Nanobody mutants against Mini-ribonuclease 3

Target, Mini-ribonuclease 3: MTLSDTQLRSLSPLALAYIGDAVYELFVRSCYLVPPQRVQAYHRQVVSQVRAEQQAHYLELLRPHLTQAEEEITRRGRNAAPKRRQRAQPADYQQATALEALMGYLYLTDSQRLVEVLSYLPLNEEAP

Starting nanobody: EVQLVESGGGLVQAGGSLRLSCVASGITLSNAWLAWYRQPPGNERDWVATILAVLLLYADSVKGRFTVSRDNAKNTLYLQMNSLEPEDTATYYCWDYRNRIWGQGTLVTVSS

A model of the two together, with the target as the first chain:
Amino acid sequence: MTLSDTQLRSLSPLALAYIGDAVYELFVRSCYLVPPQRVQAYHRQVVSQVRAEQQAHYLELLRPHLTQAEEEITRRGRNAAPKRRQRAQPADYQQATALEALMGYLYLTDSQRLVEVLSYLPLNEEAP
Amino acid sequence: EVQLVESGGGLVQAGGSLRLSCVASGITLSNAWLAWYRQPPGNERDWVATILAVLLLYADSVKGRFTVSRDNAKNTLYLQMNSLEPEDTATYYCWDYRNRIWGQGTLVTVSS
């Protein structure tokens, strides 16, 4: 970890969510890149995983696996989210921001934990 | 069922090289989330490297010395270890994040 505890505590939940948005999308895009697909199909799969409604659902799937510190980050992200920025339901947008803040936090503090947490999500799983 | 079988461990002198293999069955490696871990004698398992589809992540202690690769035709994950040090002595394990399955491990001993 390259940031001090003081530096980490000084980062706003929205800053964590901004970097977390990029981190989450990188992982999602990586999951669907192989095997190769037509770009339109690839795009649709990625969009289905990054839309606020899906991120809100995924955060609920993660809750049993989160530490107390990680739960606190999600609460901070939810509370910091603008309430009427998007056409998505306001609660979904708040929960999506919470997930993104968590992703940003883990990216900056423990990338191995980030991968472990993401592994609980059904990203690029083949359903029965 | 998902199974992971490691091989390629052995005794090697400091500064030497070794390549470990992890043969997977029951999964398709091209999209798998796999990692190499190692357990030094008397210690807990430490993360070494992760391959997540096309992404490669390495622990700082091995960057520049270790390389992960895979052969999809053989459904095998590799760990190429160069410039080995006595501190790299450990049992090396392959891990599948999604199925929560460990391999049985392969012992690497690096002598001074």

All structures were modeled, and every verdict on binding is a prediction drawn from them rather than a measurement.

The first mutant was N31F+L57W. In the starting design, N31 in CDR1 grazed target V34, P35 and N124, and L57 in CDR2 grazed target V115. The mutant ranked worse. It could not be placed reliably on the target, so contacts did not explain the result.

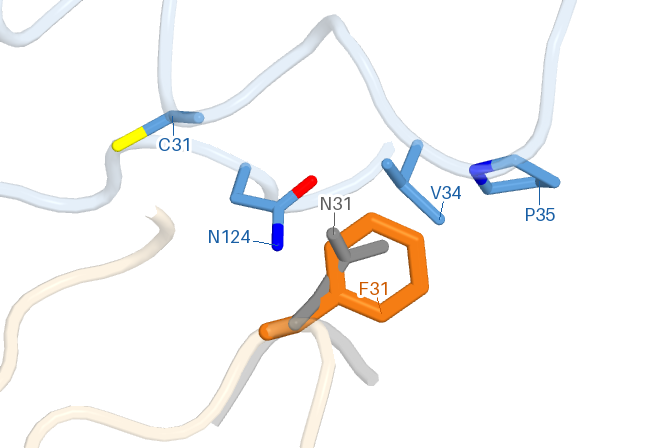
N31F beside target C31, V34, P35 and N124, with the old side chain gray, the new one orange and target residues blue. These views use one predicted model apiece and draw its polar contacts as dashes; the text goes by what most predictions agree on, which may be fewer bonds.

R98K+R100S changed CDR3, where R98 hydrogen-bonded to the backbone of target L121 and L123, and R100 bonded to target S119 and lay against Y120. Binding was predicted to be weaker. K98 kept only the L121 bond and S100 made no lasting contact, suggesting that arginine's reach mattered at one or both sites.

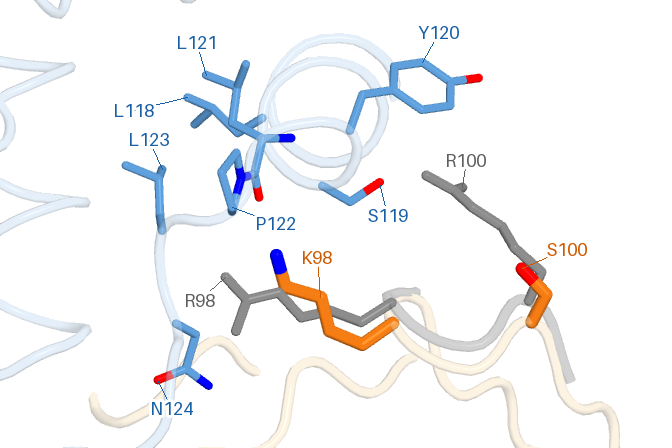
R98K+R100S beside target residues L118 through N124.

L57Q put a polar amide in place of the leucine that brushed target V115. The predicted loss was large. No dependable binding mode emerged, but this single mutation suggested that position 57 needed a nonpolar side chain.

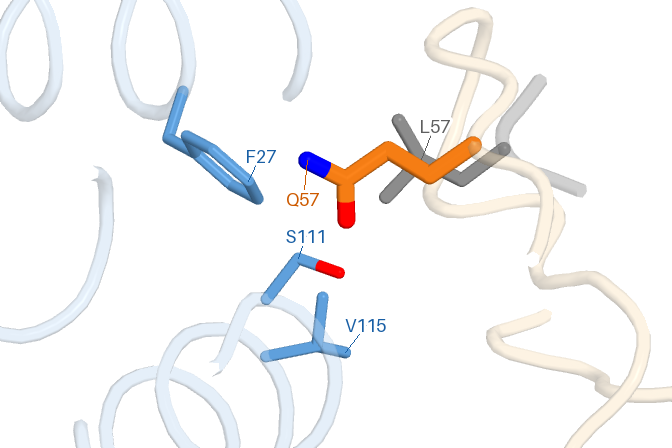
L57Q with target F27, S111 and V115.

Y97N replaced a CDR3 tyrosine that hydrogen-bonded to target Q112 and covered V115, E116 and S119 on the same helix. The calculation disfavored it. N97 retained only S119, and the binder shifted, gaining some packing elsewhere but losing the bonds from Y37 to target Q112 and from R98 to target L123. Asparagine was probably too short to span the helix face.

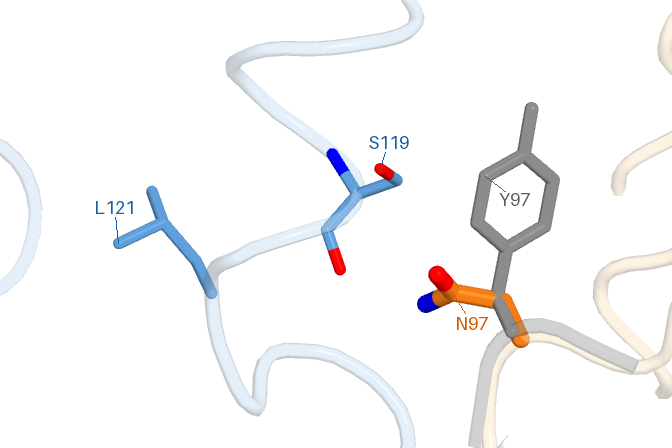
Y97N near target S119 and L121, with the old binder overlaid on the new pose.

S30A altered a binder CDR1 serine that had no stable contact with the target. The ranking was essentially unchanged, and the starting design remained the current lead. A30 also stayed clear of the target, so the hydroxyl seemed dispensable, although binder L55 lost contact with target L26.

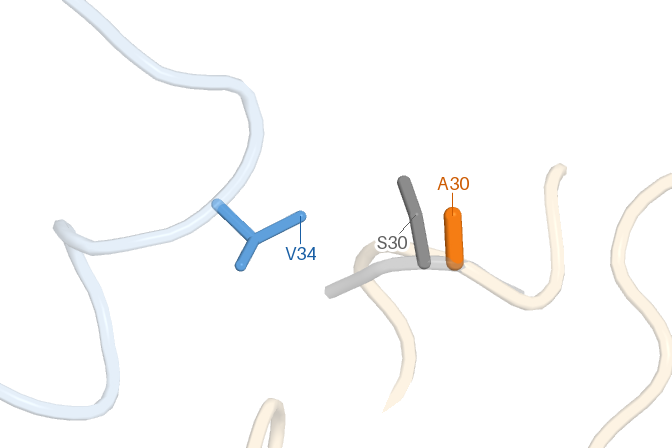
S30A near target V34.

L55F+R98Q changed a CDR2 leucine resting on target L26, F27 and S30, along with the arginine bonded to the target backbone at L121 and L123. This mutant ranked far worse. Its placement was uncertain, and the effects of the two mutations could not be separated.

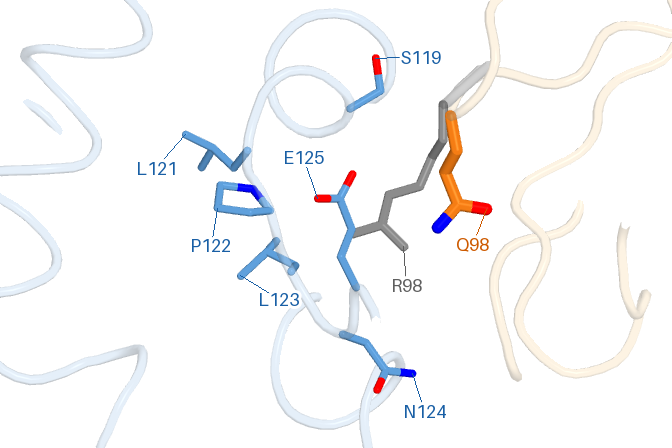
R98Q near target S119 and L121 through E125, with the mutant overlaid on the earlier design's pose.

In S30T+R100Q, the noncontacting binder S30 was replaced together with R100, the partner of target S119 and Y120. The result was a predicted loss. T30 only brushed target V34, while Q100 grazed target Y120 and lacked the S119 bond, which seemed the likelier cost.

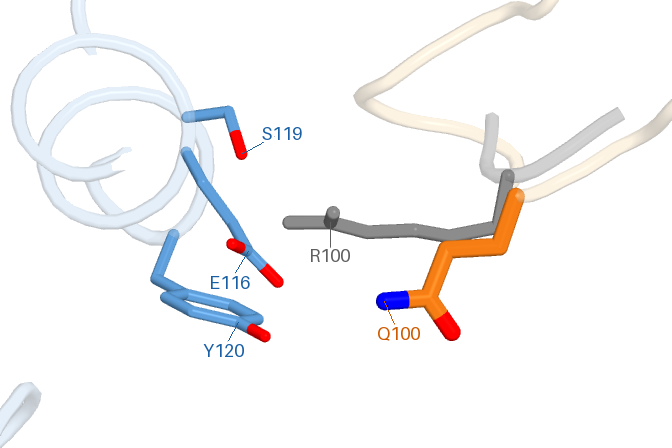
R100Q with target E116, S119 and Y120.

N31L+L55N made the light contact near target V34, P35 and N124 nonpolar, and the side chain against target L26, F27 and S30 polar. The mutant was predicted to bind much more weakly. There was no trustworthy pose to inspect, though an amide would plausibly be a poor match for target L26 and F27.

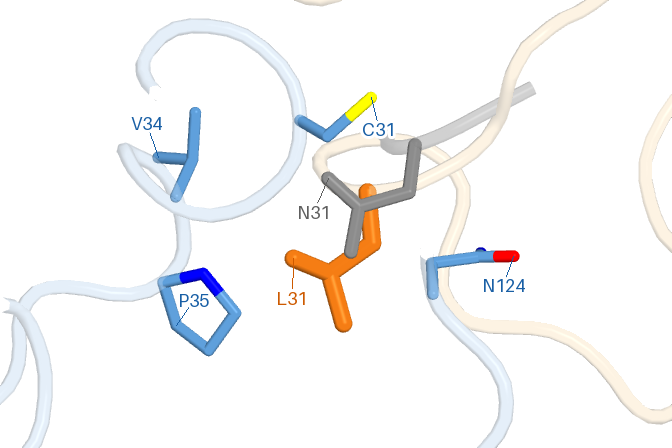
N31L with target C31, V34, P35 and N124.

A53R lengthened a CDR2 residue that just reached target S30 and C31. It ranked about level with the current lead and was not kept. R53 packed against target C31 and hydrogen-bonded to its backbone and to N124, but binder L55 came away from target L26 and S30, perhaps canceling the benefit.

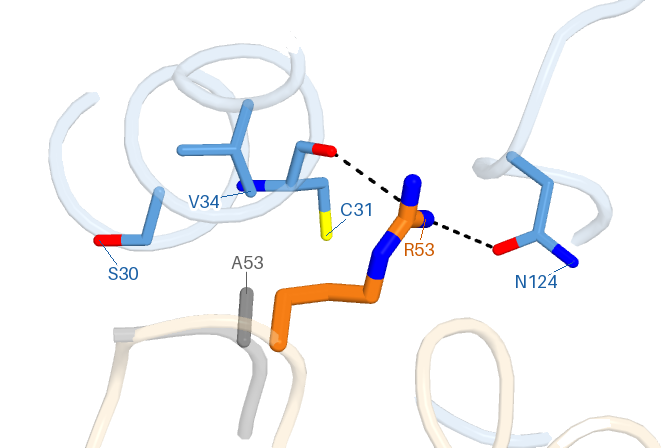
A53R with target S30, C31, V34 and N124.

V54L+Y97M altered the CDR2 valine lying against target S30 and L33 and the tyrosine spanning target Q112, V115, E116 and S119. The calculation strongly disfavored the pair. The complex was too uncertain to show which mutation was responsible.

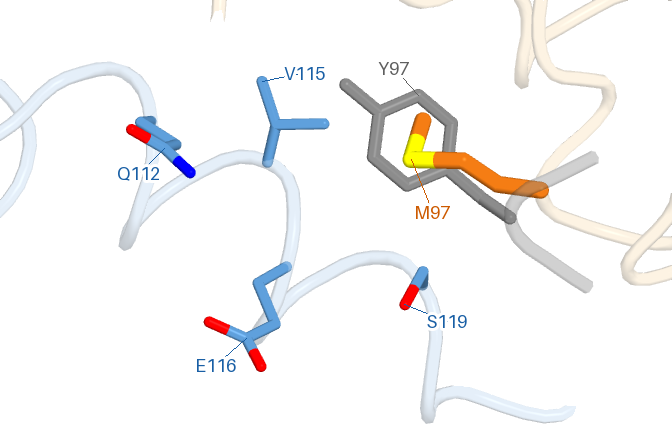
Y97M with target Q112, V115, E116 and S119.

L55H+R98F put rings in place of the leucine on target L26, F27 and S30 and the arginine bonded to the backbone of target L121 and L123. By the score, it was far inferior to the current lead. Phenylalanine could not have supplied those hydrogen bonds, but without a settled binding mode the loss could not be traced to either mutation.

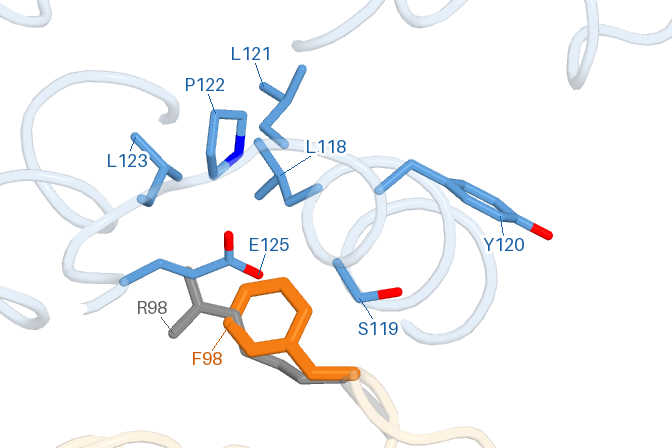
R98F near target L118 through L123 and E125, with the mutant overlaid on the earlier design's pose.

T50Y enlarged a CDR2 threonine in slight contact with target Q112 and V115. It was inferior by the score. Y50 packed against both residues, yet binder L55 lost target S30, so the ring may have disturbed the seating of the loop.

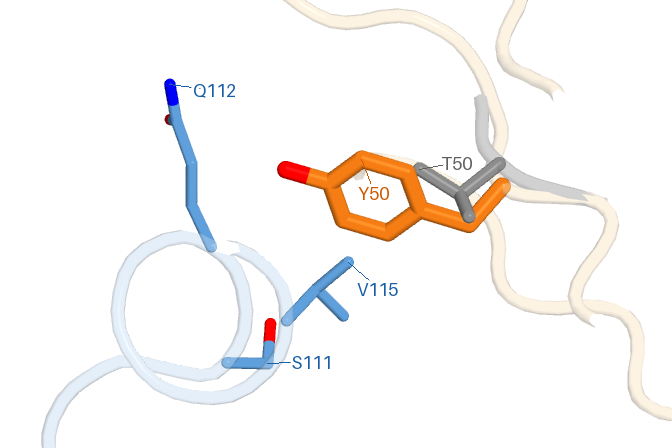
T50Y with target S111, Q112 and V115.

S30N+L55T replaced the free binder S30 and shortened the leucine on target L26, F27 and S30. Weaker binding was predicted. N30 reached target V34, but T55 only skimmed target S30, binder V54 left target S30 and L33, and R98 lost its bond to target L123. Threonine was probably too small and polar to hold this part of CDR2 in place.

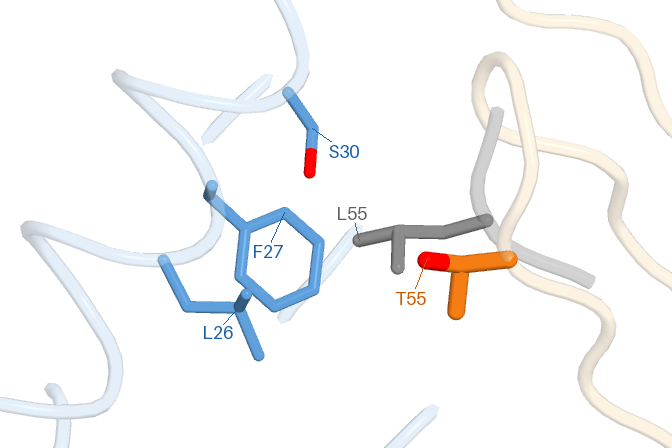
L55T with target L26, F27 and S30.

N31K+L55I put lysine where asparagine grazed target V34, P35 and N124, and swapped the leucine on target L26, F27 and S30 for its isomer. The mutant was predicted to bind more tightly and became the current lead. K31 lightly touched target P35 and N124, and I55 kept target F27 and S30. Isoleucine preserved nonpolar bulk with different branching, but the contacts did not explain the gain or assign it to either mutation.

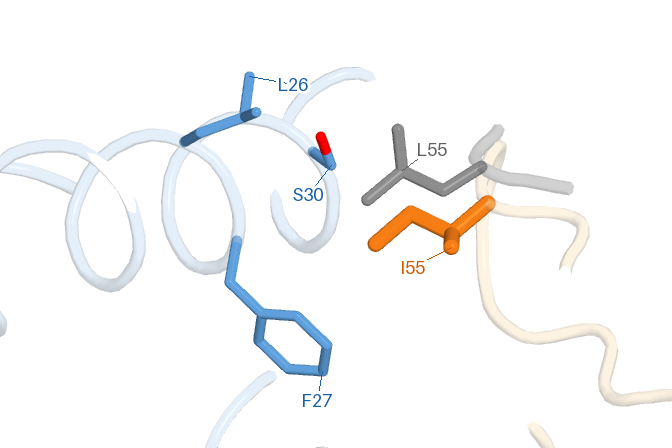
L55I with target L26, F27 and S30.

L52V trimmed a CDR2 leucine that, in the current lead, rested on target F27 and V115. It ranked better and was carried forward with N31K+L55I. V52 only brushed target V115, so added contact was not the reason; a smaller side chain may have eased crowding.

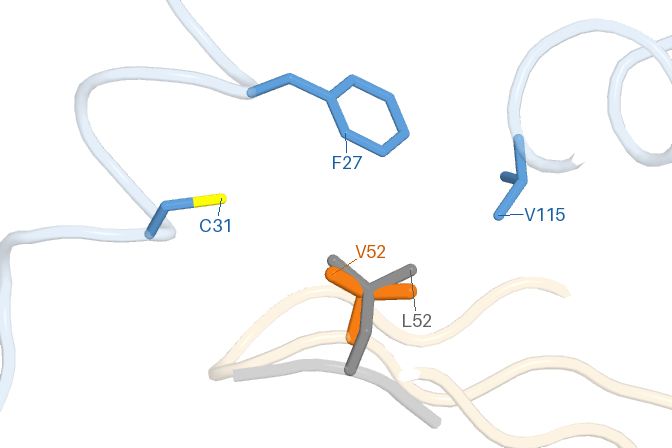
L52V with target F27, C31 and V115.

T50F+R100H replaced the threonine now packed against target V115 and the arginine engaging target S119 and Y120. A large predicted loss followed. F50 contacted target F27 and V115, and binder A53 gained target C31, but binder W33 lost V115 and H100 merely grazed target Y120. Crowding at 50 and the missing S119 bond were both plausible causes, in line with earlier mutants.

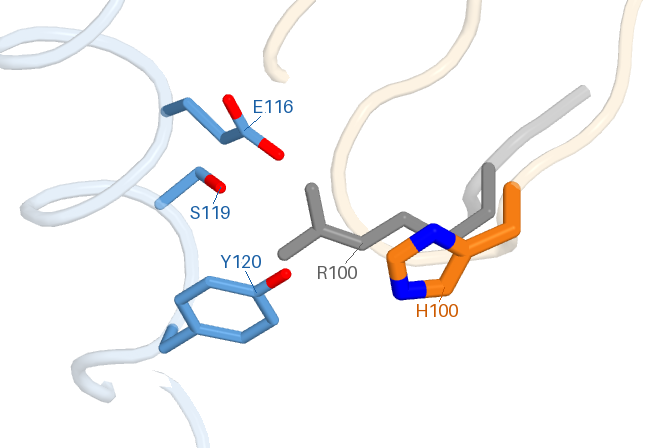
R100H with target E116, S119 and Y120.

K31W+Y97I changed a lysine that just reached target N124 and the tyrosine lying along target V115, E116 and S119. The pair ranked worse than the current lead. W31 packed against target P35, A127 and P128, whereas I97 kept only faint contact with target V115 and S119. New packing at the rim apparently did not make up for uncovering the helix.

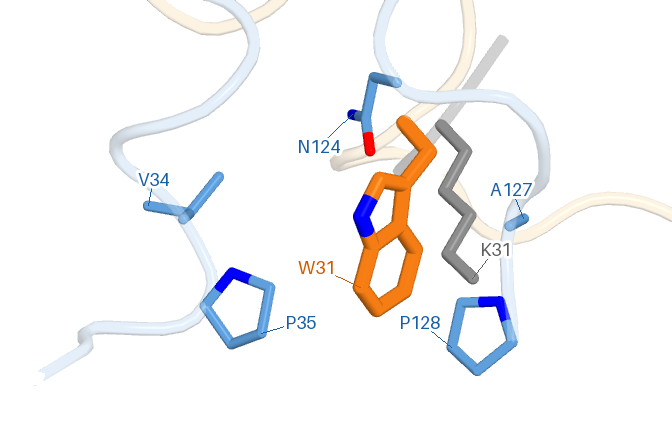
K31W with target V34, P35, N124, A127 and P128.

Y97M+R98L replaced the same tyrosine and the arginine then bonded to target N124 and the backbone of L121 and L123. Predicted binding hardly changed, and the current lead stayed. M97 preserved the packing on target V115, E116 and S119, and L98 leaned on S119. Binder W47 and T50 gained bonds to target Q112, though T50 lost V115. The R98 bonds thus seemed replaceable, and the tolerance of methionine here cast suspicion on V54L in the earlier pair.

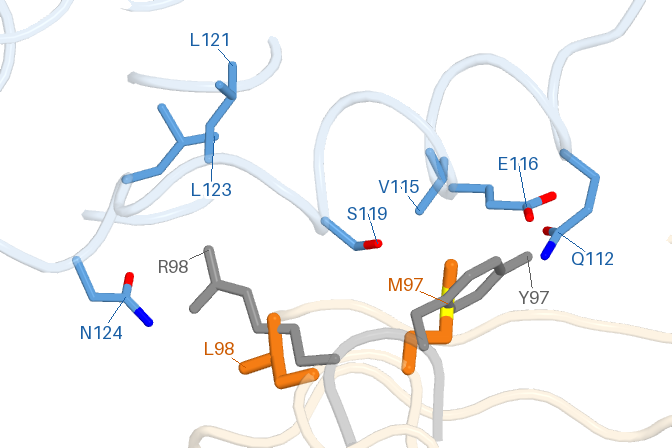
Y97M+R98L with target Q112, V115, E116, S119, L121, L123 and N124.

A53V+L57F enlarged two lightly engaged CDR2 residues, A53 near target S30 and C31, and L57 near target S111 and V115. The calculation favored this mutant, which became the current lead. V53 rested on target S30, and F57 settled among target F27, Y107, S111 and V115. Binder V52 gained packing on target V115 and I55 on target L26, while V54 lost target S30. The phenyl ring probably filled a largely nonpolar patch between helices, although neither mutation was tested alone.

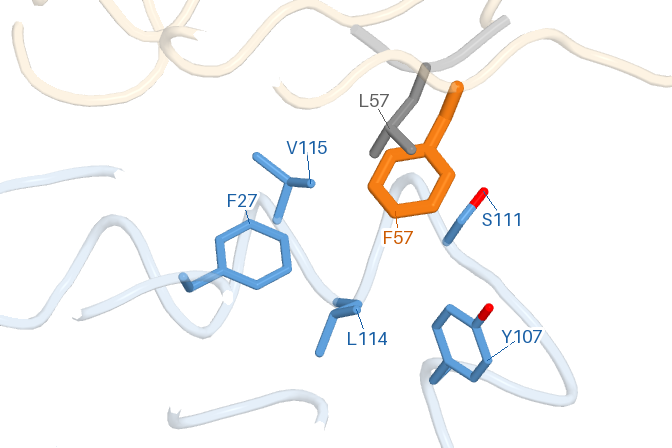
L57F with target F27, Y107, S111, L114 and V115.

The best design carried N31K+L52V+A53V+L55I+L57F. It ranked far better than the start, and its interface was modeled with confidence.

Final nanobody: EVQLVESGGGLVQAGGSLRLSCVASGITLSKAWLAWYRQPPGNERDWVATIVVVILFYADSVKGRFTVSRDNAKNTLYLQMNSLEPEDTATYYCWDYRNRIWGQGTLVTVSS

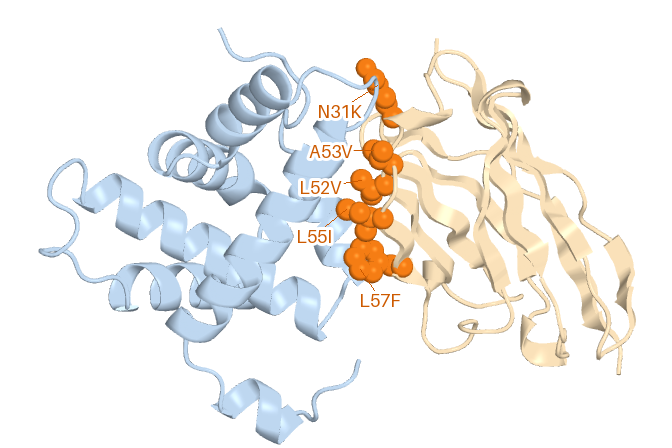
The final complex, with the target pale blue, the binder pale orange and the side chains that differ from the start as orange spheres.

Overall, the predictions favored closely fitted nonpolar side chains over the target helices bearing F27 and V115. Binder W33 covered target C31, V115, L118, S119 and L123, and framework Y37 and W47 met target Q112; none of these was mutated. In CDR2, the preferred combination was valine at 52, 53 and 54, isoleucine at 55 and phenylalanine at 57. In CDR3, position 97 appeared to need a side chain long enough to lie along the helix, such as tyrosine or methionine. Every mutant that gave up R100, with its bond to target S119, ranked worse, though each also carried a second mutation.

The predictions argued against aromatic rings at binder position 50, glutamine at 57 and short side chains at 97, and, on the evidence of paired mutations only, against polar or aromatic residues at 55. Extra contacts at the rim brought no predicted gain when packing on the target helices was lost along with them.